The surface this binder covers is mostly loops, with short pieces of helix and strand among them. It mixes aromatic rings and leucines with arginines, acidic side chains and backbone groups available for hydrogen bonds. It belongs to the low affinity immunoglobulin epsilon Fc receptor-like protein of Magallana angulata.

The target sequence, possibly a single domain: MCSYMVEMESAVEAEWIAKTFIDKGCENGWLEFGGHCYILLETKFPWAEARMECQKMCSYLVETESTMEAEWIGKTFLDKASCGANPYDCTAWTGLNDLDIEGQYRWDHSNTPLNFSNWYPGQPSLERPDQALDRDCIDMFRNGAWNDRFCSFLNLVICEKSFIYEF

The starting design, a helical minibinder of 85 residues: QPPTKAEQERLQARIRAYFVRLARQGLNDADLDELADLVLENQPLLPEDQYFRVLNDLEEIQQMPSASPSFRERVRRLRDRLKQR

A model of the two together, with the target as the first chain:
Amino acid sequence: MCSYMVEMESAVEAEWIAKTFIDKGCENGWLEFGGHCYILLETKFPWAEARMECQKMCSYLVETESTMEAEWIGKTFLDKASCGANPYDCTAWTGLNDLDIEGQYRWDHSNTPLNFSNWYPGQPSLERPDQALDRDCIDMFRNGAWNDRFCSFLNLVICEKSFIYEF
Amino acid sequence: QPPTKAEQERLQARIRAYFVRLARQGLNDADLDELADLVLENQPLLPEDQYFRVLNDLEEIQQMPSASPSFRERVRRLRDRLKQR
Repeated sequence: MCSYMVEMESAVEAEWIAKTFIDKGCENGWLEFGGHCYILLETKFPWAEARMECQKMCSYLVETESTMEAEWIGKTFLDKASCGANPYDCTAWTGLNDLDIEGQYRWDHSNTPLNFSNWYPGQPSLERPDQALDRDCIDMFRNGAWNDRFCSFLNLVICEKSFIYEF
Repeated sequence: QPPTKAEQERLQARIRAYFVRLARQGLNDADLDELADLVLENQPLLPEDQYFRVLNDLEEIQQMPSASPSFRERVRRLRDRLKQR
């Protein structure tokens, strides 16, 4: 069962949370960046299943909201010696998708519209007339850039969650 | 002779149209054969990023649930031929 964040209503709550947060950090196996914790899963999944795998760990598919965060994630998890020159060989799912409204991208966990762009040159794919299978799910390359793919593609999974512990 | 930007863009558009057609019309062997001929005949015109994109798009259609085992094998063979450059 996943815990959820407590809404802070007072300076006492803020002080207590800050003290607890300072003492805890990320769980074993998770890496820290910018107040958030990240992990790469060893098994590839389609997007919907990848989303569920992150939810099982009280986390969500990674949301890359800055170039600095995106580049750190790509370098940390996807820039492996086994990856060749082809950028498509080492990719991972993000929470970015346009499943609800075609062409209108949003982050799955925060439910926010896209307000920052990090598309790989030539992406997203612009030819979608009468497509029976849309590329509605977005992954990322090792340089942090985004790519659209069929949501059924088997891809690596990076999960994200914030530091804040529950009581 | 290096290809013009316009020649590369027209080739890219033709290749992408085959992938759209394949995805919409059931991943048939005839369309795959036409795509294969187009790509193999025109490999020198493809910039490296477009060559990688073709390999990726072949992998994606190969993984589609509608892909029969025989279709998957034909795609695998095409990918292998493209990698022998």

All complexes here are models, so structures and outcomes alike are computed, not measured. Each variant is built on the current lead, initially the starting design, and compared with it. Mutations are always in the binder, and every residue mentioned with a number of 85 or higher is the target's.

We begin with p.Ala13Tyr/p.Asn56Trp. Ala13, on helix 1, has no lasting contact with the target, while Asn56, on helix 3, rests against Tyr88 and hydrogen-bonds to Arg149. The pair is expected to reduce affinity sharply. No reliable binding pose emerges, and this variant alone cannot tell us which mutation is responsible.

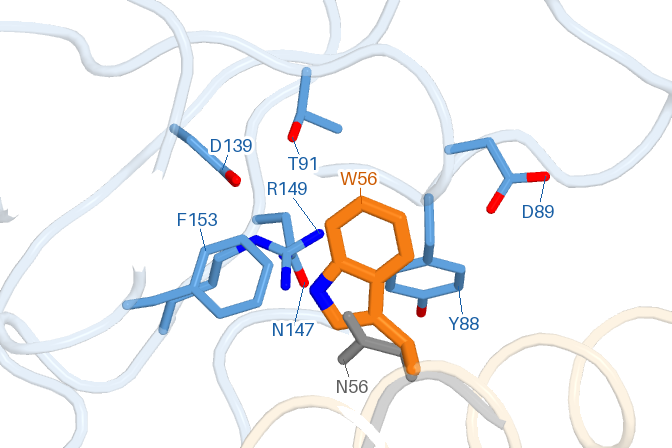
The p.Asn56Trp site, overlaid on the starting pose near Tyr88 and Arg149, with the old side chain gray, the new one orange and target residues blue. Dashes in these pictures mark polar contacts in a single prediction; some don't hold up in repeat predictions, and the text doesn't count them.

In p.Glu60Asp, a helix 3 side chain loses one carbon. Glu60 forms salt bridges with Arg135 and Arg149, lies against Arg149, Phe150 and Phe153, and hydrogen-bonds to the Phe150 backbone. The mutation is computed to be highly unfavorable, leaving the binder's placement uncertain. Since the charge is unchanged, reach and geometry probably matter.

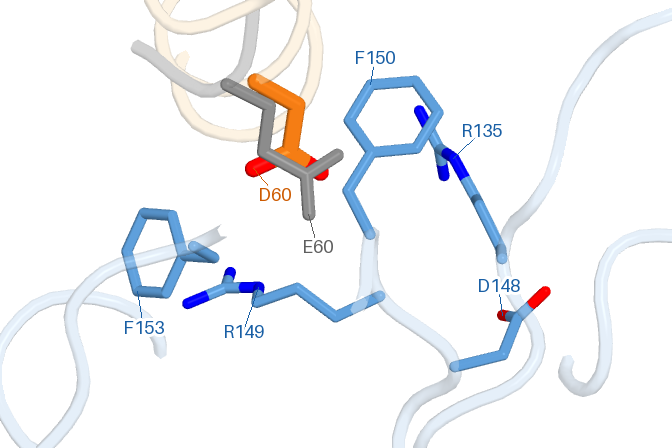
The p.Glu60Asp site with target Arg135, Arg149 and Phe150.

Also on helix 3 is p.Phe52His/p.Leu55Gln. Phe52 sits against Ala85, Asn86, Pro87 and Tyr88, whereas Leu55 only grazes Asn86. This variant is expected to hurt badly, and it yields no dependable pose. Both replacements are more polar, which may suit the proline and tyrosine rings poorly.

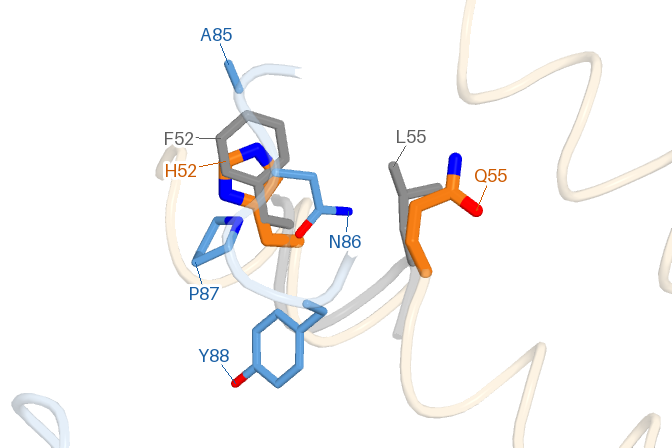
The p.Phe52His/p.Leu55Gln sites beside target Ala85 through Tyr88.

With p.Ala17Met/p.Phe52Asp, that same phenylalanine changes along with Ala17, a helix 1 residue without a steady partner. Affinity is expected to fall steeply, and the binder cannot be placed with confidence. A small charged group is a plausible misfit for the ring's site, though the methionine could contribute.

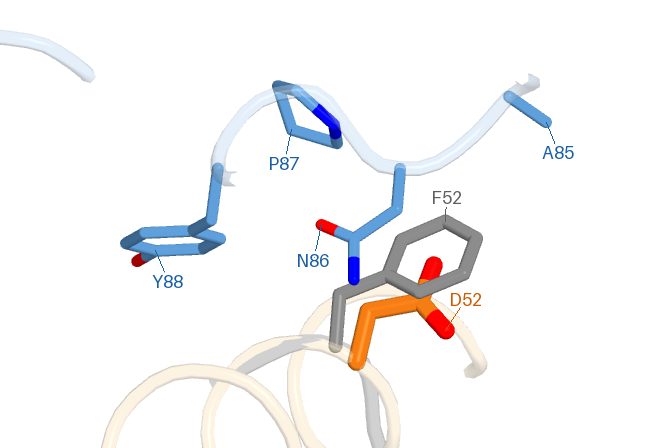
The p.Phe52Asp site, overlaid on the starting pose beside target Ala85 through Tyr88.

On its own, p.Asn56Trp replaces the asparagine that meets Tyr88 and Arg149. It is computed to be strongly unfavorable, again without a trustworthy pose. Tryptophan is therefore damaging even without p.Ala13Tyr, probably because it crowds a small polar site.

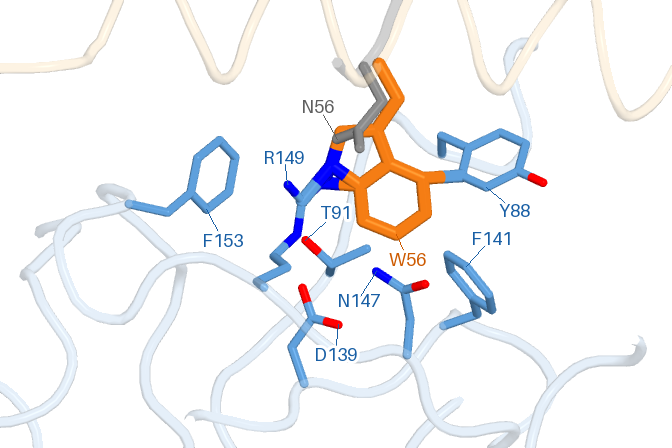
The p.Asn56Trp site among target Tyr88, Phe141, Asn147 and Arg149.

The variant p.Ala17Gln/p.Asp57Gln alters the unengaged Ala17 and helix 3's Asp57, which forms a salt bridge with Arg135. A large reduction in affinity is expected. The model settles on no convincing arrangement, and the missing negative charge is a reasonable suspect.

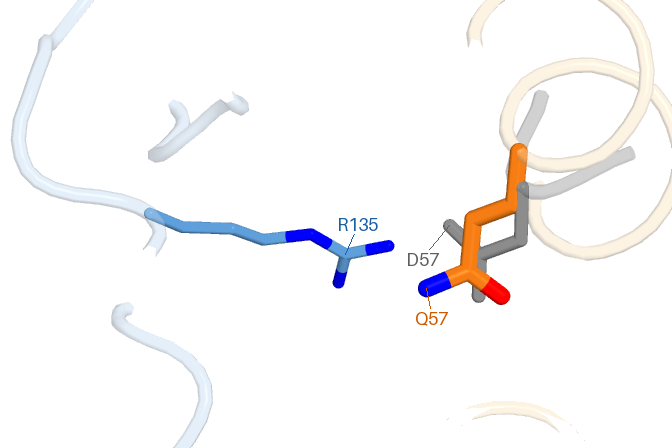
The p.Asp57Gln site, overlaid on the starting pose near target Arg135.

In p.Ala17Gln/p.Pro65Ala, the same glutamine accompanies a mutation of Pro65, a loop residue that brushes Ser152. The combination is expected to hurt. Neither new residue holds a contact, so the interface offers little explanation, although proline may help shape the loop. The milder loss here hints that p.Asp57Gln contributes to the previous result.

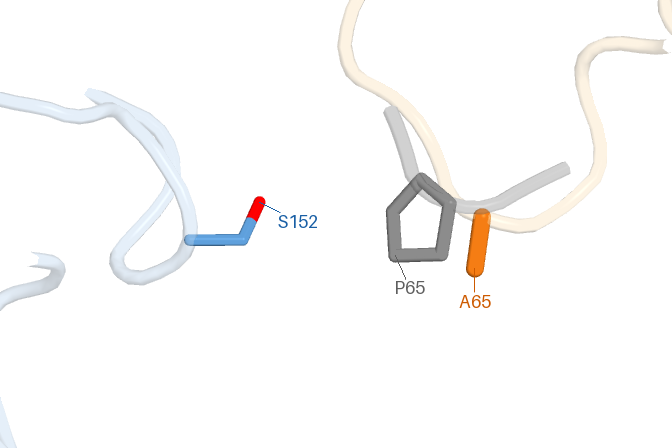
The p.Pro65Ala site next to target Ser152.

Next comes p.Ala23Val/p.Asp29Asn. Ala23, on helix 1, just reaches Leu133, and Asp29, on helix 2, has no stable target contact. This pair is expected to enhance affinity, and it becomes the current lead. Val23 nestles against Leu133 and Phe150, while Asn29 remains unengaged. Elsewhere, Arg24 gains a hydrogen bond to the Ala132 backbone but stops packing against Asp130, and Gln63 adds packing with Leu154. Better hydrophobic coverage by valine is the likeliest reason, but the two mutations are not tested separately.

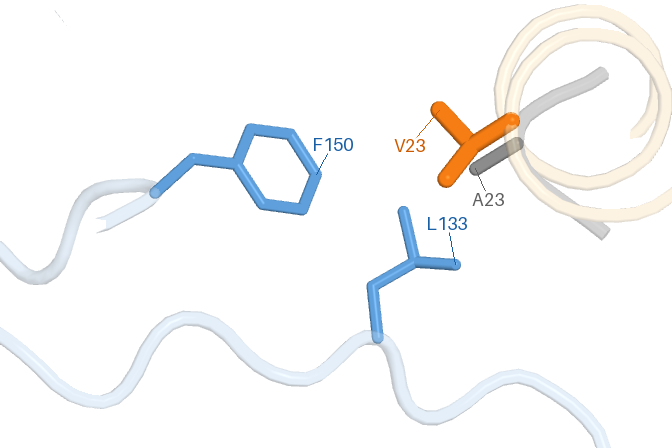
The p.Ala23Val site with target Leu133 and Phe150.

On that background, p.Ala17Glu puts an acid where alanine makes no regular contact. Predicted affinity is essentially unchanged, and the mutation is not kept. Glu17 merely skims Gln131, apparently too peripheral a contact to matter.

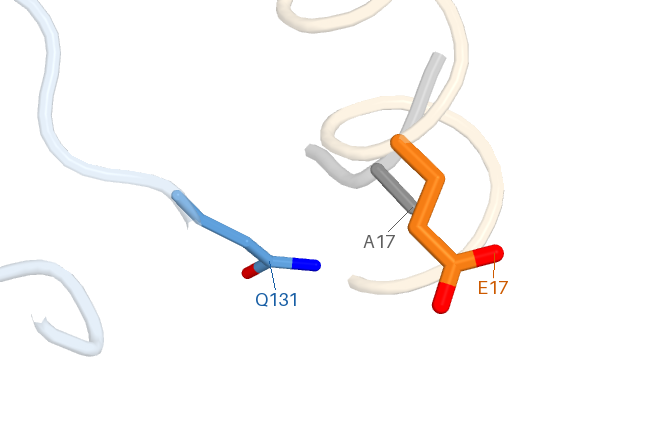
The p.Ala17Glu site near target Gln131.

The mutation p.Glu60Met swaps the glutamate bridging Arg135 and Arg149 for a neutral chain of similar length. It is expected to hurt severely, and no credible pose results. Methionine could in principle lie against the phenylalanines, but it cannot form salt bridges, so length alone seems insufficient.

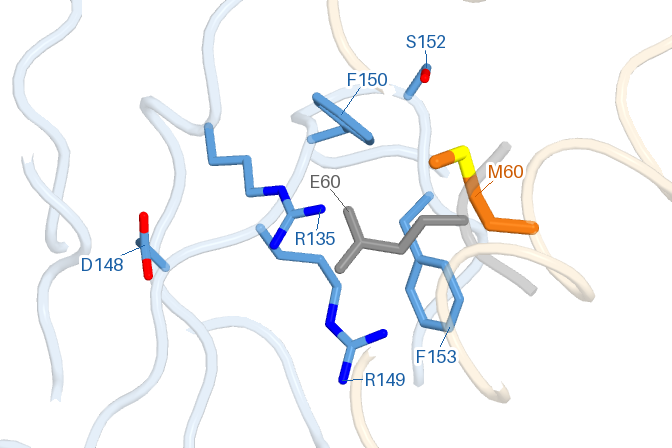
The p.Glu60Met site among target Arg135, Arg149, Phe150 and Phe153.

In the loop after helix 3, p.Met64Leu replaces a methionine in glancing contact with Ser152. The change is computed to be favorable and joins Val23 and Asn29 in the current lead. Leu64 settles against Phe150, although Glu59 loses its packing with Phe153. The branched hydrocarbon probably helps bury the same ring that Val23 touches.

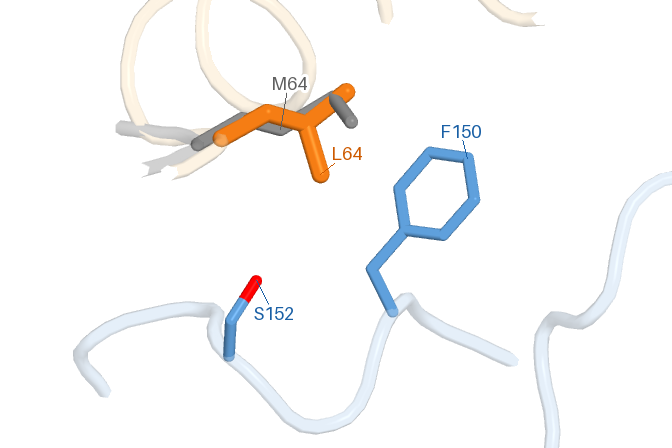
The p.Met64Leu site with target Phe150 and Ser152.

Two helix 3 charges change in p.Arg53Glu/p.Asp57His. Arg53 leans on Tyr88 and hydrogen-bonds to Ser125, but sits near the similarly charged Arg135, the salt-bridge partner of Asp57. The variant is expected to reduce affinity. Glu53 scarcely reaches Tyr88, and His57 contacts Leu126 in place of Arg135. Helix 1 also picks up Leu126, but its Arg16 loses a salt bridge with Glu127, and Arg24 loses a hydrogen bond to the Asp130 backbone. These losses may outweigh any relief from repulsion.

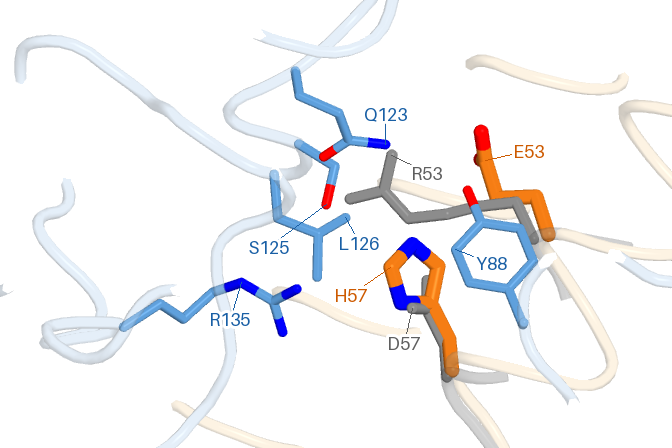
The p.Arg53Glu/p.Asp57His sites with target Tyr88, Ser125, Leu126 and Arg135.

With p.Asn56Val, the polar partner of Tyr88 and Arg149 becomes branched and nonpolar. The computed effect is very unfavorable. Val56 keeps only a faint contact with Arg149, losing both the hydrogen bond and the Tyr88 packing. Being compact is apparently not enough at this position.

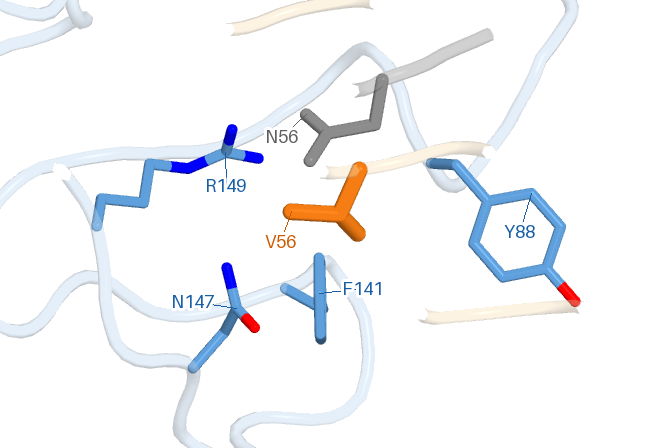
The p.Asn56Val site near target Tyr88, Asn147 and Arg149.

The single mutation p.Arg53Leu removes the positive charge near Arg135, along with the side chain that meets Tyr88 and Ser125. It is expected to reduce affinity greatly. The binder shifts, placing Leu53 against Tyr120 and Phe141, and Arg16 loses Glu127 despite new contacts elsewhere. Arginine's long polar side chain may help hold the binder in register, even with a like charge nearby.

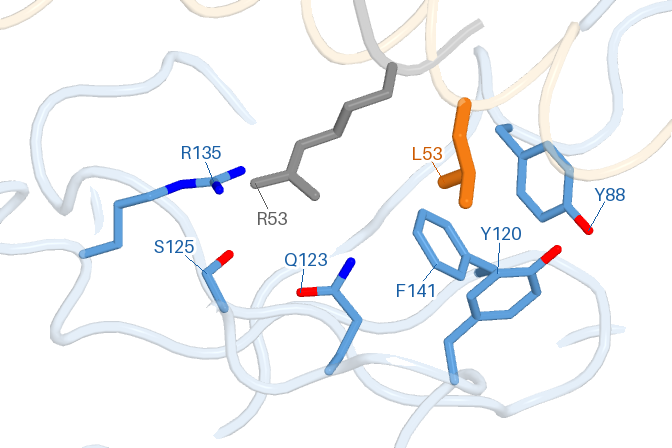
The p.Arg53Leu site with target Tyr88, Tyr120, Ser125 and Phe141.

In p.Glu60Tyr, an aromatic ring replaces the glutamate that contacts Arg135, Arg149, Phe150 and Phe153. This is expected to hurt a great deal, and the pose becomes unreliable. Tyrosine might seem a match for those neighbors, but it is bulkier and uncharged, and probably cannot reproduce glutamate's polar network.

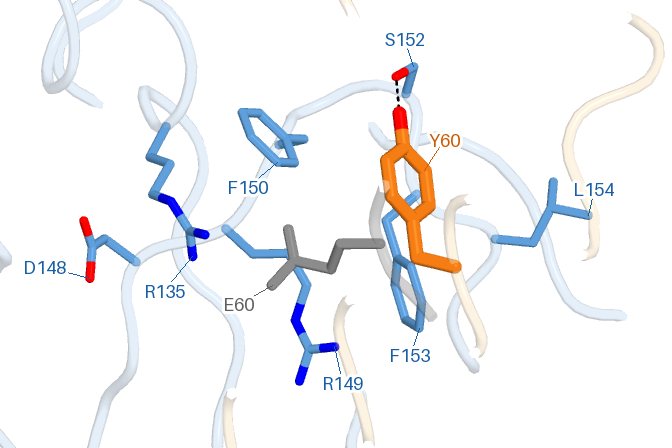
The p.Glu60Tyr site among target Arg135, Arg149, Phe150 and Phe153.

The variant p.Asn56Ser offers a hydroxyl in place of the amide beside Tyr88 and Arg149. It is computed to be about neutral, so the current lead keeps asparagine. Ser56 preserves both the Tyr88 packing and the Arg149 hydrogen bond. Set beside valine and tryptophan, this suggests the site needs a side chain that is both small and polar.

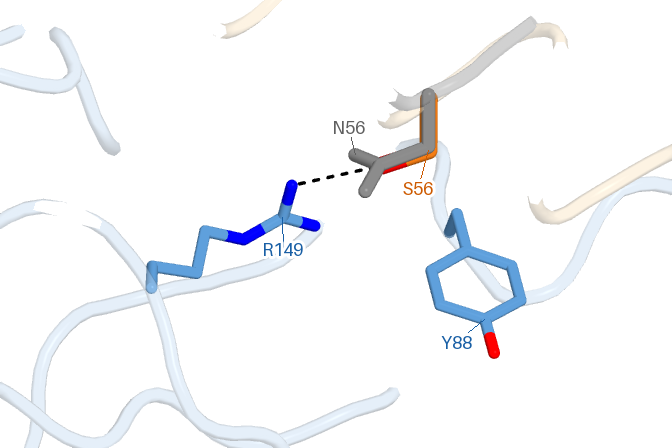
The p.Asn56Ser site with target Tyr88 and Arg149.

In p.Phe52Tyr/p.Leu55Arg, the ring covering Ala85 through Tyr88 gains a hydroxyl, and the leucine grazing Asn86 gives way to a charged residue. The pair is expected to reduce affinity. Both new residues touch the same partners as before, so the contacts neither explain the loss nor single out a mutation.

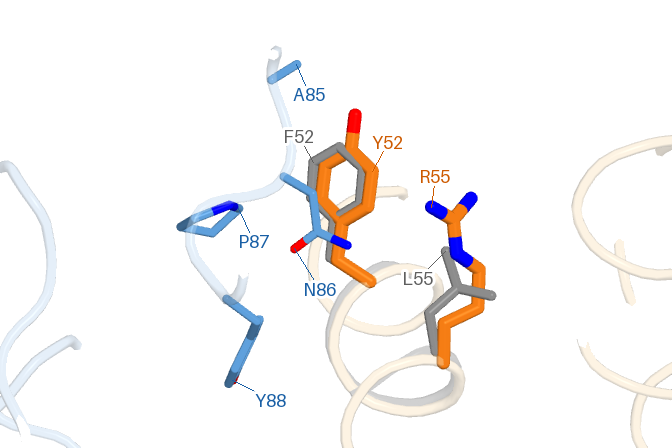
The p.Phe52Tyr/p.Leu55Arg sites beside target Ala85 through Tyr88.

The best design overall carries p.Ala23Val/p.Asp29Asn/p.Met64Leu. Its interface is modeled with confidence, and together these mutations are expected to enhance affinity greatly over the start.

Its sequence: QPPTKAEQERLQARIRAYFVRLVRQGLNNADLDELADLVLENQPLLPEDQYFRVLNDLEEIQQLPSASPSFRERVRRLRDRLKQR

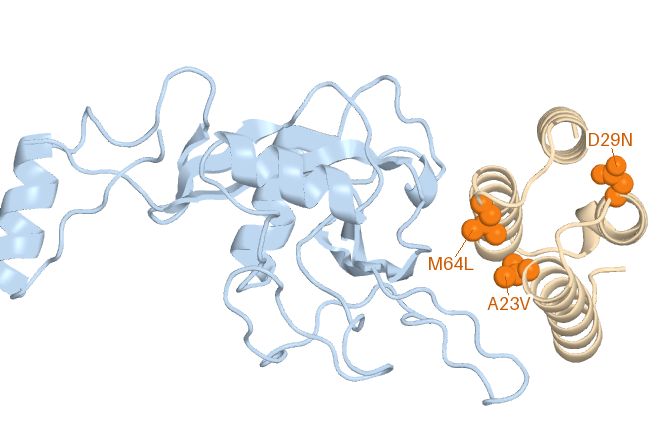
The whole final complex, with the target pale blue, the binder pale orange and side chains that differ from the start as orange spheres.

The predictions favor a binder that keeps the core of helix 3 intact. Position 60 wants glutamate, apparently for both charge and reach toward the target's Arg135 and Arg149. Position 56 wants a small hydrogen-bonding residue, asparagine or serine, and position 53 does best with arginine against Tyr88 and Ser125. Phenylalanine at 52 and aspartate at 57 also look worth keeping, although that evidence comes only from paired mutations.

Around this core, the binder's Arg16, Arg24 and Gln63 supply polar contacts, and Val20 adds packing. The predicted gains come with modest hydrophobic side chains, valine at 23 and leucine at 64, over the target's Leu133 and Phe150 patch. The models argue against shortening or neutralizing Glu60, putting a bulky or nonpolar residue at 56, or removing Arg53 merely because another positive charge is close by.